# Mutating a minibinder against diadenosine tetraphosphatase

The target is diadenosine tetraphosphatase from Gammaproteobacteria.

Target sequence: MQKLLKSPDAQELADWLRTQPLVYFDCIDTDAGLQDFVMLHAGVAPQWSLEQTLELSAEVEIALQGDDYRAYLTHMYGDTPRRWHDGLEGLDRLRVITNYLTRVRYCDAIGNMQLKAKEGLAMAPHGYKPWFMYENISERAQILFGHWAALEGHTGKPRVHALDTGFVWGQKLTALRLEDGKRFAYSKT

Starting binder: DDDEFAFFFPFPGDGRDRLRDFLRSRDEDPFESALEFIEELLENDPRFRRRRRRRRRYRHTRYAIFIDDFAFLLIEVDGGKITSITFVRSPR

Co-folded model of the target and the binder:
């Protein structure tokens, strides 16, 4: 976004954006009582608990705010390692965390990500399912995510809300009101 | 008023003005349309017009809006004013 960096106010906005979370969590008083909400770009590994998801996202946030953030940003490009395991260390660990939170669509049951397929549910790569079709934090919290426009806002799971409805592709802009789950849409037509 | 949420407000100053500054700084038609949608959404929400003073917990409303991979927003609203904007980011 080169236009974002062309003015004095652009630097202030960029500094603010650097401090923003990769995963948002809150317990919200809704029409159905207290509910936990998690908001992230793409998804999670099947193995991750809610607490672990928050802890792992914090590792990336710390790297982004630390003296070595350039090493992280340079290293985060890549598709391997393909899955989470407890033995991951260093920049490979951070890349794997980043890939789930910001890129995953399909994975297998042990969490191997398939990062190349972008198609909707009818065109799943052989041996893979959407990350949200496995047991995950959706048993604890409602999940709000984007990145996967091909879902057209549909997951088949009441607690998992796909909010990327293809706005940059000329489709819809979707807002979800957390307190009652109501969806609002805008179309450019 | 906003004291219980002051340390949770990640965007300094008037939240609505800062949202406008951010979206307009992208200098693209889709983001101007997104800004208009968000403003219309806030103005037409009946919860703000009918129950603001009598049901404080019902007036604190949150909207999650995915614009693109660079703009996934959580907007918190109280009494018809944006009191917090959280930008859930991708480090890409």
């Amino acid at each position: 976004m080169q236009k974002l960096l062309k003015s004095p106010d652009a630097q202030e906005l960029a500094d603010w954006l650097r401090t923003q979370p990769l995963v948002y969590f809150d317990c919200i008083d809704t029409d159905a009582g207290l509910q936990d909400f998690v908001m992230l770009h793409a998804g999670v590994a099947p193995q991750w608990s809610l607490e672990q998801t928050l802890e792992l996202s914090a590792e990336v946030e710390i790297a982004l705010q630390g003296d070595d953030y350039r090493a992280y940003l340079t290293h985060m490009y890549g598709d391997t390692p393909r899955r989470w395991h407890d033995g991951l260390e260093g920049l490979d660990r951070l890349r794997v965390i980043t890939n789930y939170l910001t890129r995953v669509r399909y994975c297998d049951a042990i969490g191997n990500m398939q990062l190349k397929a972008k198609e909707g549910l009818a065109m799943a790569p052989h041996g893979y399912k959407p990350w949200f079709m496995y047991e995950n934090i959706s048993e604890r919290a409602q999940i709000l995510f984007g990145h996967w426009a091909a879902l057209e806002g549909h997951t088949g799971k009441p607690r998992v809300h796909a909010l990327d409805t293809g706005f940059v592709w000329g489709q819809k802009l979707t807002a979800l009101r957390l307190e009652d789950g109501k969806r609002f849409a805008y179309s450019k037509t | 008023d906003d004291d219980e949420f002051a340390f949770f407000f990640p965007f300094p100053g008037d939240g609505r003005d800062r949202l406008r500054d951010f979206l307009r700084s992208r200098d693209e038609d889709p983001f101007e349309s997104a800004l208009e949608f968000i403003e219309e959404l806030l103005e037409n929400d009946p919860r703000f017009r009918r129950r603001r003073r009598r049901r404080r917990r019902y007036r604190h409303t949150r909207y999650a809006i995915f614009i693109d991979d660079f703009a996934f927003l959580l907007i918190e609203v109280d009494g018809g004013k944006i009191t917090s904007i959280t930008f859930v980011r991708s480090p890409r």

Every structure and binding effect here is computed, not measured.

## Helix 3, the strands and the tail

Trial 1 is P30→Q + F66→S + R89→Q. Binder P30 touches target F167, F66 lies against target G146, L163 and D164, and R89 hydrogen-bonds to the target backbone around Q20. The predicted effect is a wash, so the starting design stays the template, the running best that each trial builds on. Q30 adds target V168, S66 keeps only L163, and Q89 preserves the backbone bonds, which apparently don't require arginine.

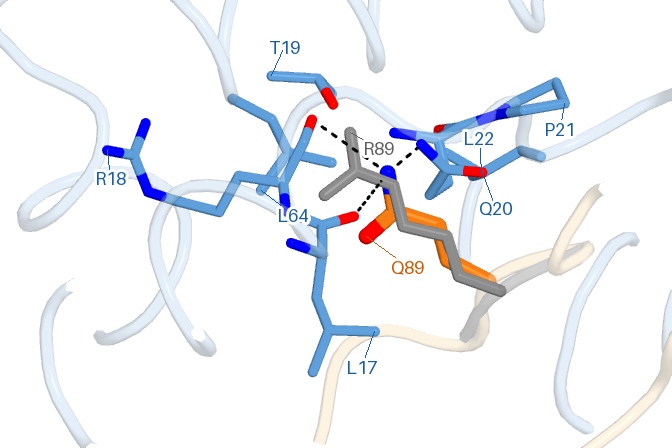
R89→Q near target R18, Q20, P21 and L22, with the old side chain gray, the new one orange and target residues blue. Here and below, any dashes link polar atoms that lie close in one sampled model; the text follows the consensus of the predictions, so the two can differ.

Trial 2 is F72→W + F87→Y + R92→I. Binder F72 sits among target M39, L40, H41, L144, F145 and L163, F87 meets target W16, L17 and Q20, and R92 touches target M76. For predicted binding, this is a step backward. The pose shifts, Y87 retains only W16, and I92 moves to target L64. W72 keeps most of its neighbours, but the larger aromatics may fit poorly.

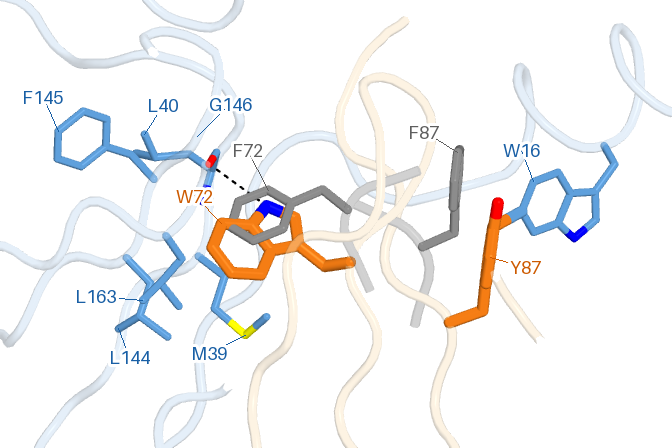
F72→W + F87→Y with target W16, M39, L144, F145 and L163.

Trial 3 is P30→T + F48→Y + Y63→L. Binder P30 rests on target F167, F48 has no lasting contact, and Y63 touches target R177 and F184. The swap is expected to strengthen binding, and it becomes the template. T30 keeps F167, L63 keeps R177, and Y48 gains a hydrogen bond to R177. Binder E36 also bonds to target Y186. The added tyrosine hydroxyl plausibly helps, though no mutation is tested alone.

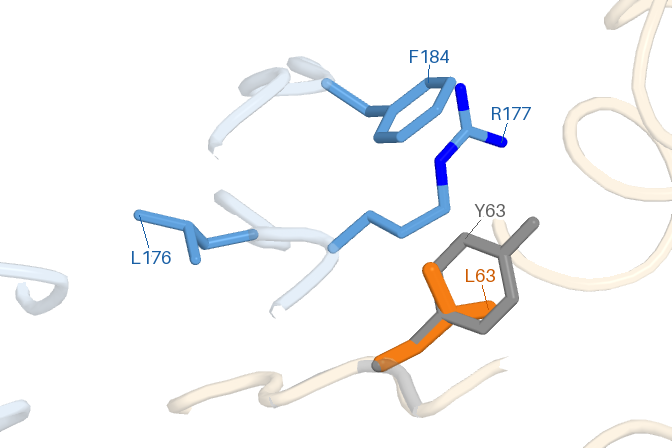
Y63→L beside target L176, R177 and F184.

## Strand 1 and its surroundings

Trial 4 is A34→W + R62→L + A64→Y. Binder A34 grazes target L173. R62 and A64 pair through their backbones with target L178 and L176, and R62 forms a salt bridge with target E179. The prediction is a large impairment. W34 still only grazes L173, while L62 and Y64 touch target R177 and A175 instead of their old partners. Losing the strand pairing is the likely cost, perhaps because tyrosine needs much more room than alanine.

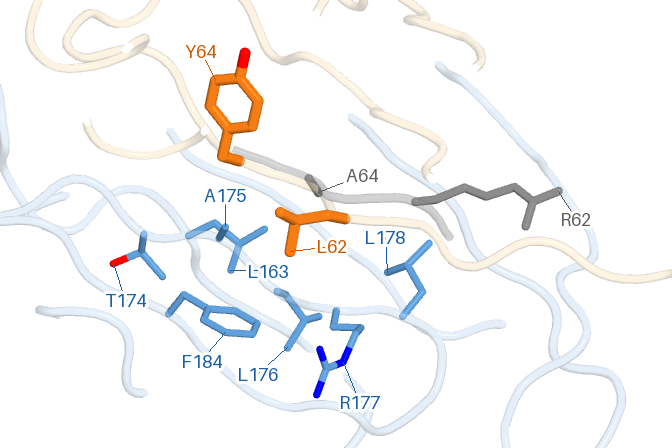
R62→L + A64→Y along target A175, L176, R177 and L178.

Trial 5 is F22→Y + T61→R. Binder F22 touches target L17, and T61 meets target R177 and E179. Modelled binding falls behind the template. Y22 has no stable contact, R61 keeps only E179, and binder Y48 loses its bond to R177. A hydroxyl may suit the greasy L17 surface poorly, and another positive charge may be unwelcome beside R177.

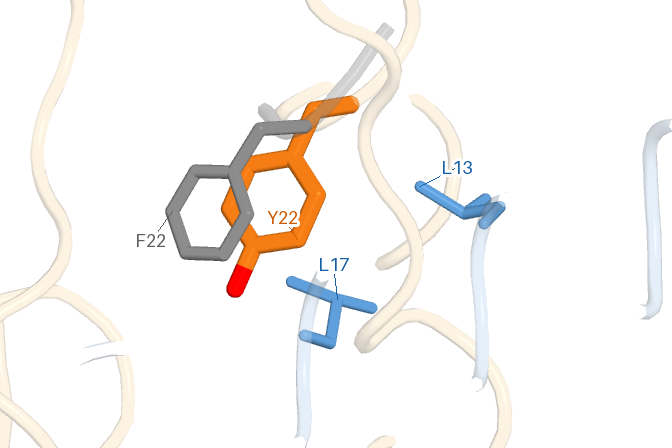
F22→Y near target L13 and L17.

Trial 6 is A34→L + R62→H. Binder A34 skims target L173, while R62 contacts target I28, L178 and E179. These should make a stronger binder by prediction, and both enter the template. L34 makes little contact, but H62 preserves the backbone pairing and replaces the E179 salt bridge with a hydrogen bond. Unlike leucine, histidine can satisfy that carboxylate, which may matter, though L34 could also contribute.

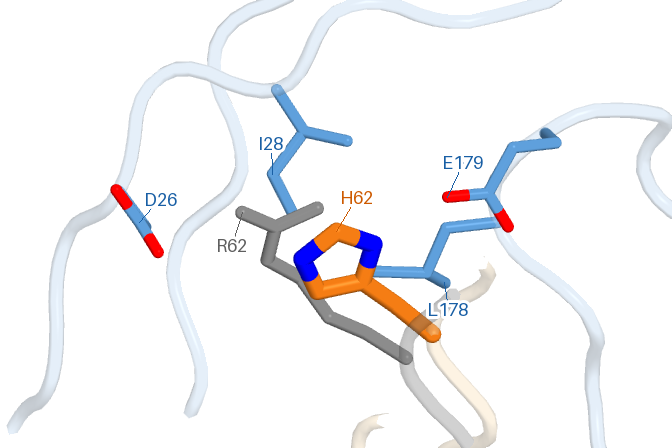
R62→H among target D26, I28, L178 and E179.

Trial 7 is D21→M + S33→G + D68→E. Binder D21 has no regular partner, S33 touches target F167 and Y186, and D68 sits near the like-charged target D164. The computed result is a probable wash, so the template stands. M21 reaches target L13, and E68 hydrogen-bonds to target H41 and H147, but G33 nearly loses contact. Gains and losses may cancel.

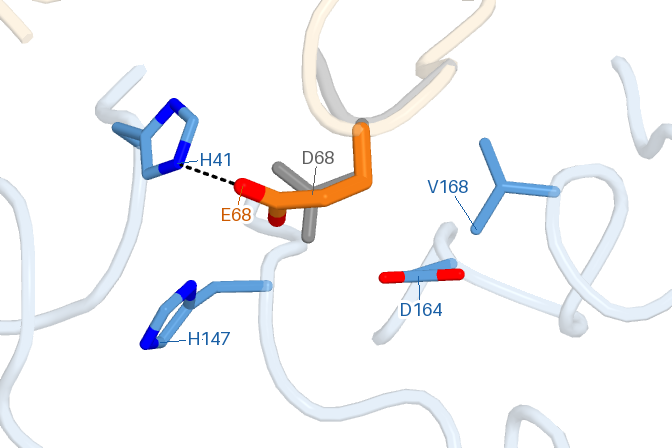
D68→E with target H41, H147, D164 and V168.

## The helix 3 face and the C-terminal loop

Trial 8 is F37→L + T86→R. Binder F37 spans target L173, T174, A175, F184, A185 and Y186, and T86 touches target Y24. In predicted binding, this is a big step down. R86 adds a hydrogen bond to Y24, but L37 retains only L173 and Y186. Leucine probably cannot cover this broad, largely hydrophobic patch as a flat ring does.

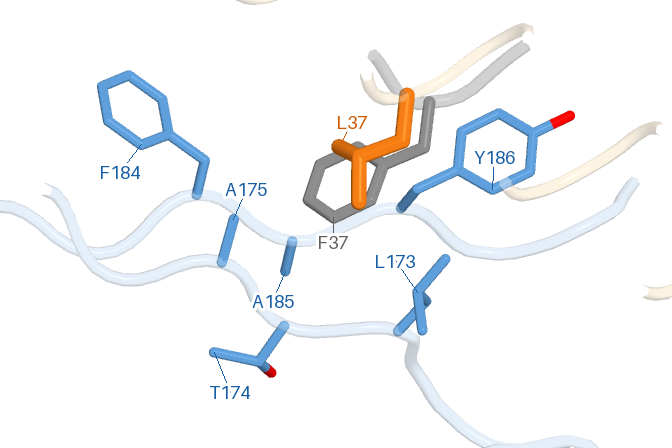
F37→L against target L173, A175, F184 and Y186.

Trial 9 is Y58→S + D68→E + P91→L. Binder Y58 has no persistent contact, D68 neighbours target D164, and P91 nestles among target L22, L64, Y72, M76 and T102. The swap is expected to bind equally well and isn't kept. S58 stays uninvolved, E68 adds target V168, and L91 holds all its site except Y72. Either nonpolar residue seems acceptable at 91.

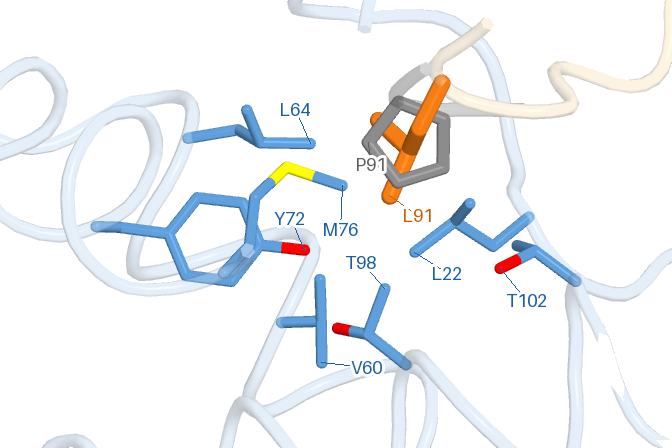
P91→L among target L22, L64, Y72, M76 and T102.

Trial 10 is S25→T + F37→L + N44→D. Binder S25 and N44 lack stable contacts, while F37 covers the target patch around L173 and F184. The model predicts severe impairment. T25 reaches target M1, D44 forms a salt bridge with target K182, and binder E36 loses its bond to target Y186. L37 keeps most of its neighbours this time, so snugness of fit may matter more than mere proximity.

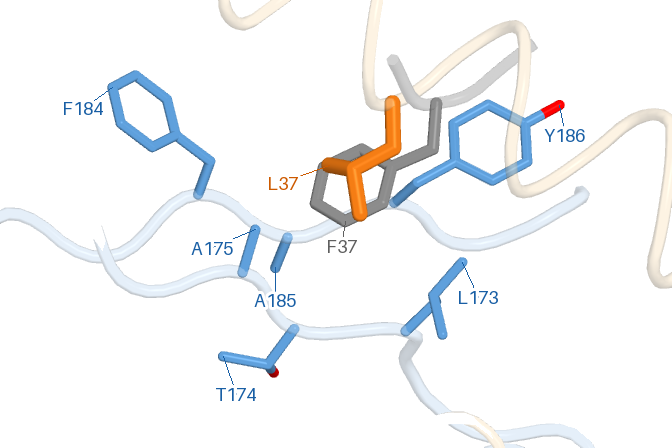
F37→L with target L173, T174, A175, F184, A185 and Y186.

Trial 11 is Y58→F + D68→E + R92→K. Binder Y58 has no fixed partner, D68 is near target D164, and R92 touches target M76 and R103. Predicted binding neither gains nor loses, leaving the template unchanged. F58 finds no partner, and K92 keeps M76. E68 again bonds to target H41 and H147, perhaps without benefit because its charge remains beside D164.

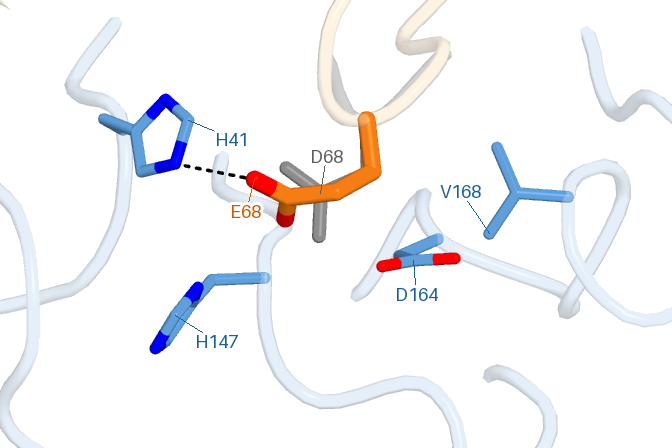
D68→E near target H41, H147 and D164.

Trial 12 is L41→I + I67→V + R89→N. Binder L41 contacts target F184, I67 contacts target L173, and R89 bonds to the backbone of target L17 and P21. This should give a comparable binder in the model, and the template stays. I41 and V67 keep their hydrophobic partners, V67 adds target F167, and N89 preserves both bonds. Retaining the same chemistry probably explains the tie.

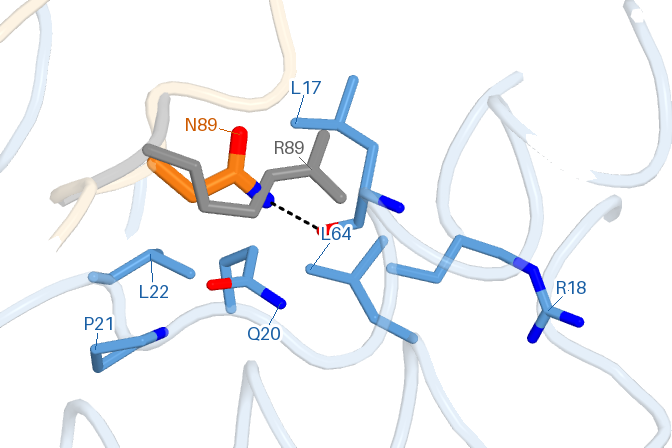
R89→N beside target L17, Q20, P21 and L22.

Trial 13 is D29→R + F37→L + L73→F. Binder D29 and L73 only brush target K188 and M39, respectively, while F37 lies across the target's L173 patch. A large impairment is predicted. R29 puts positive charge near K188, F73 remains marginal, and L37 loses target T174 and A175. Repulsion may contribute, but the recurring leucine is the stronger suspect.

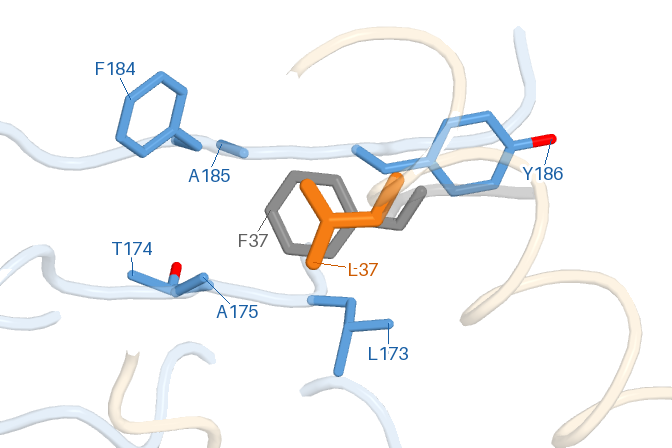
F37→L facing target L173, T174, A175 and F184.

Trial 14 is L41→A + R89→K + R92→Q. Binder L41 touches target F184, R89 bonds to the target backbone at L17 and P21, and R92 meets target M76 and R103. Computed binding drops far below the template. K89 still makes backbone bonds, Q92 nearly disengages, and binder D45 loses its salt bridge to target K182. A41 still touches F184 but probably leaves space unfilled.

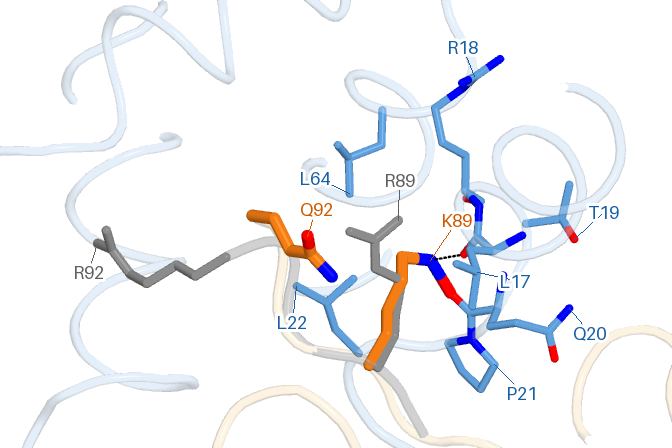
R89→K + R92→Q, with target L17, Q20, P21, L22 and L64.

## Strand 1 and the neighbouring helix

Trial 15 is F37→L + T61→V. Binder F37 covers the target's L173 and F184 patch, and T61 contacts target R177 and E179. The pair is expected to bind much more weakly. L37 loses target T174, F184 and A185, while V61 loses E179. F37→L is never tested alone, but large predicted losses with such different companions point to the missing ring.

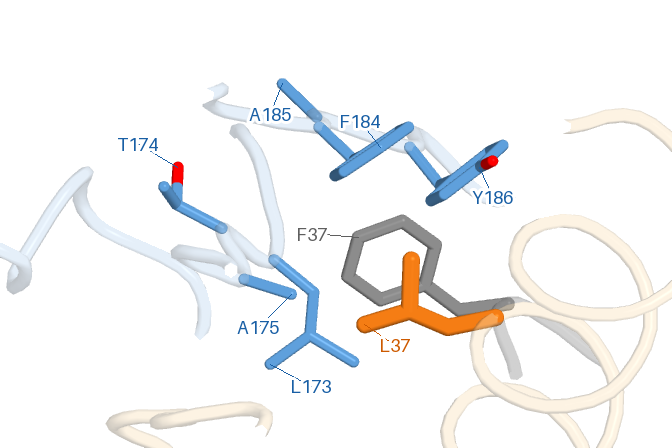
F37→L beside target A175, F184, A185 and Y186.

Trial 16 is F66→S + D68→E. Binder F66 touches target H41, G146, H147, L163 and D164, with D68 also near D164. The prediction is another wash, and neither is kept. S66 retains only L163, while E68 touches H147 and makes a backbone hydrogen bond to D164. Together with trial 1, this suggests F66 contributes less than its broad footprint implies.

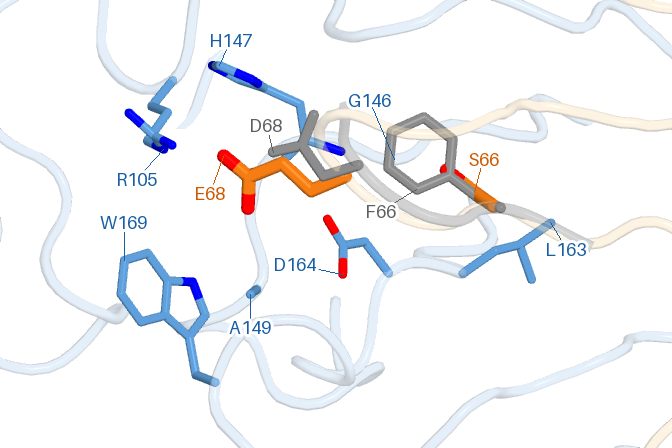
F66→S + D68→E near target G146, H147, L163 and D164.

Trial 17 is Y58→I + I65→E + R92→F. Binder Y58 has no settled contact, I65 rests on target A175, and R92 touches target M76 and R103. In predicted binding, this is a setback. I58 stays uninvolved, and E65 hydrogen-bonds to the A175 backbone. F92 meets target L64, Y72, L73 and M76, but binder P91 loses Y72 and M76. That displacement, or a carboxylate in nonpolar surroundings, could be responsible.

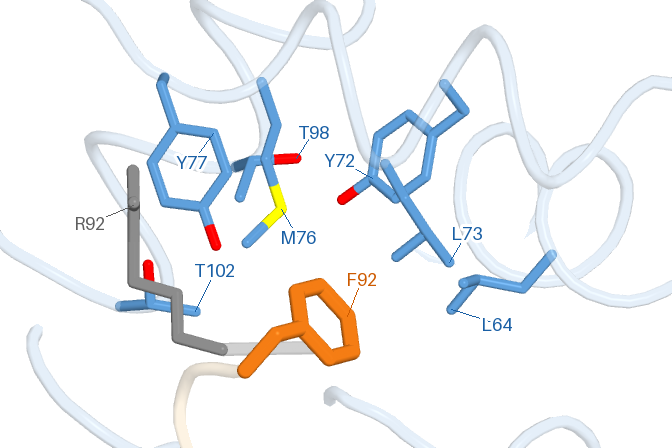
R92→F among target L64, Y72, L73 and M76.

Trial 18 is L41→R + L63→V. Binder L41 touches target F184, and L63 touches target R177. The swap is predicted to leave a far weaker binder. Both new side chains make only glancing contact. Arginine is probably a poor substitute against F184, and valine may be too short to reach R177 properly.

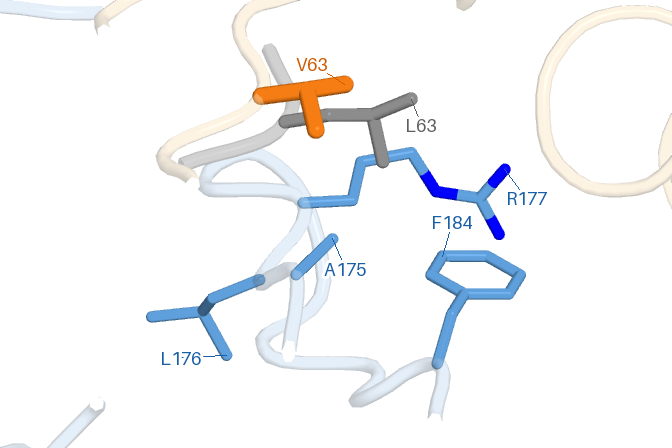
L63→V beside target A175, L176, R177 and F184.

## What the target wants

The overall best is the trial 6 design, carrying P30→T + A34→L + F48→Y + R62→H + Y63→L. It is predicted to bind far better than the start, with a confidently modelled interface.

Final binder: DDDEFAFFFPFPGDGRDRLRDFLRSRDEDTFESLLEFIEELLENDPRYRRRRRRRRRYRHTHLAIFIDDFAFLLIEVDGGKITSITFVRSPR

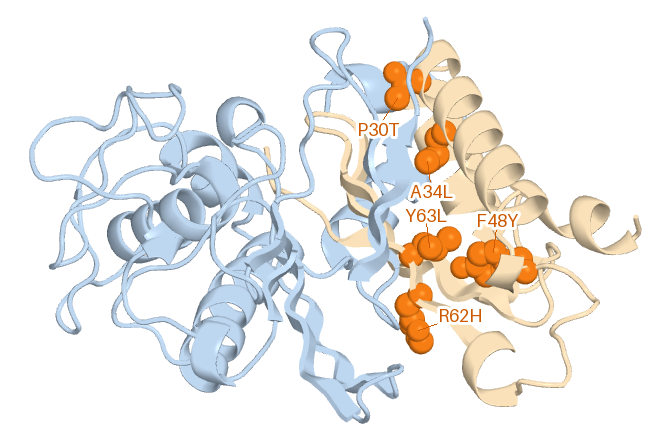
The whole final complex, with the target pale blue, the binder pale orange and side chains that differ from the start as orange spheres.

The predictions favor a hydrophobic helix face, with phenylalanine at binder position 37 across the target's L173 and F184 patch, and leucine or isoleucine at 41. They also favor intact backbone pairing with target L176 and L178, using histidine at binder 62, leucine at 63, alanine at 64 and nonpolar isoleucine at 65. Binder Y48 supplies a hydrogen bond to target R177, while F22, F72 and F87 are best left on their hydrophobic sites.

Binder positions 58, 66, 68 and 89 look more forgiving, and 92 fares best as arginine or lysine. Avoid leucine at 37, alanine or arginine at 41, and changes that break the strand pairing. Since every trial combines mutations, these preferences for individual positions remain inferences.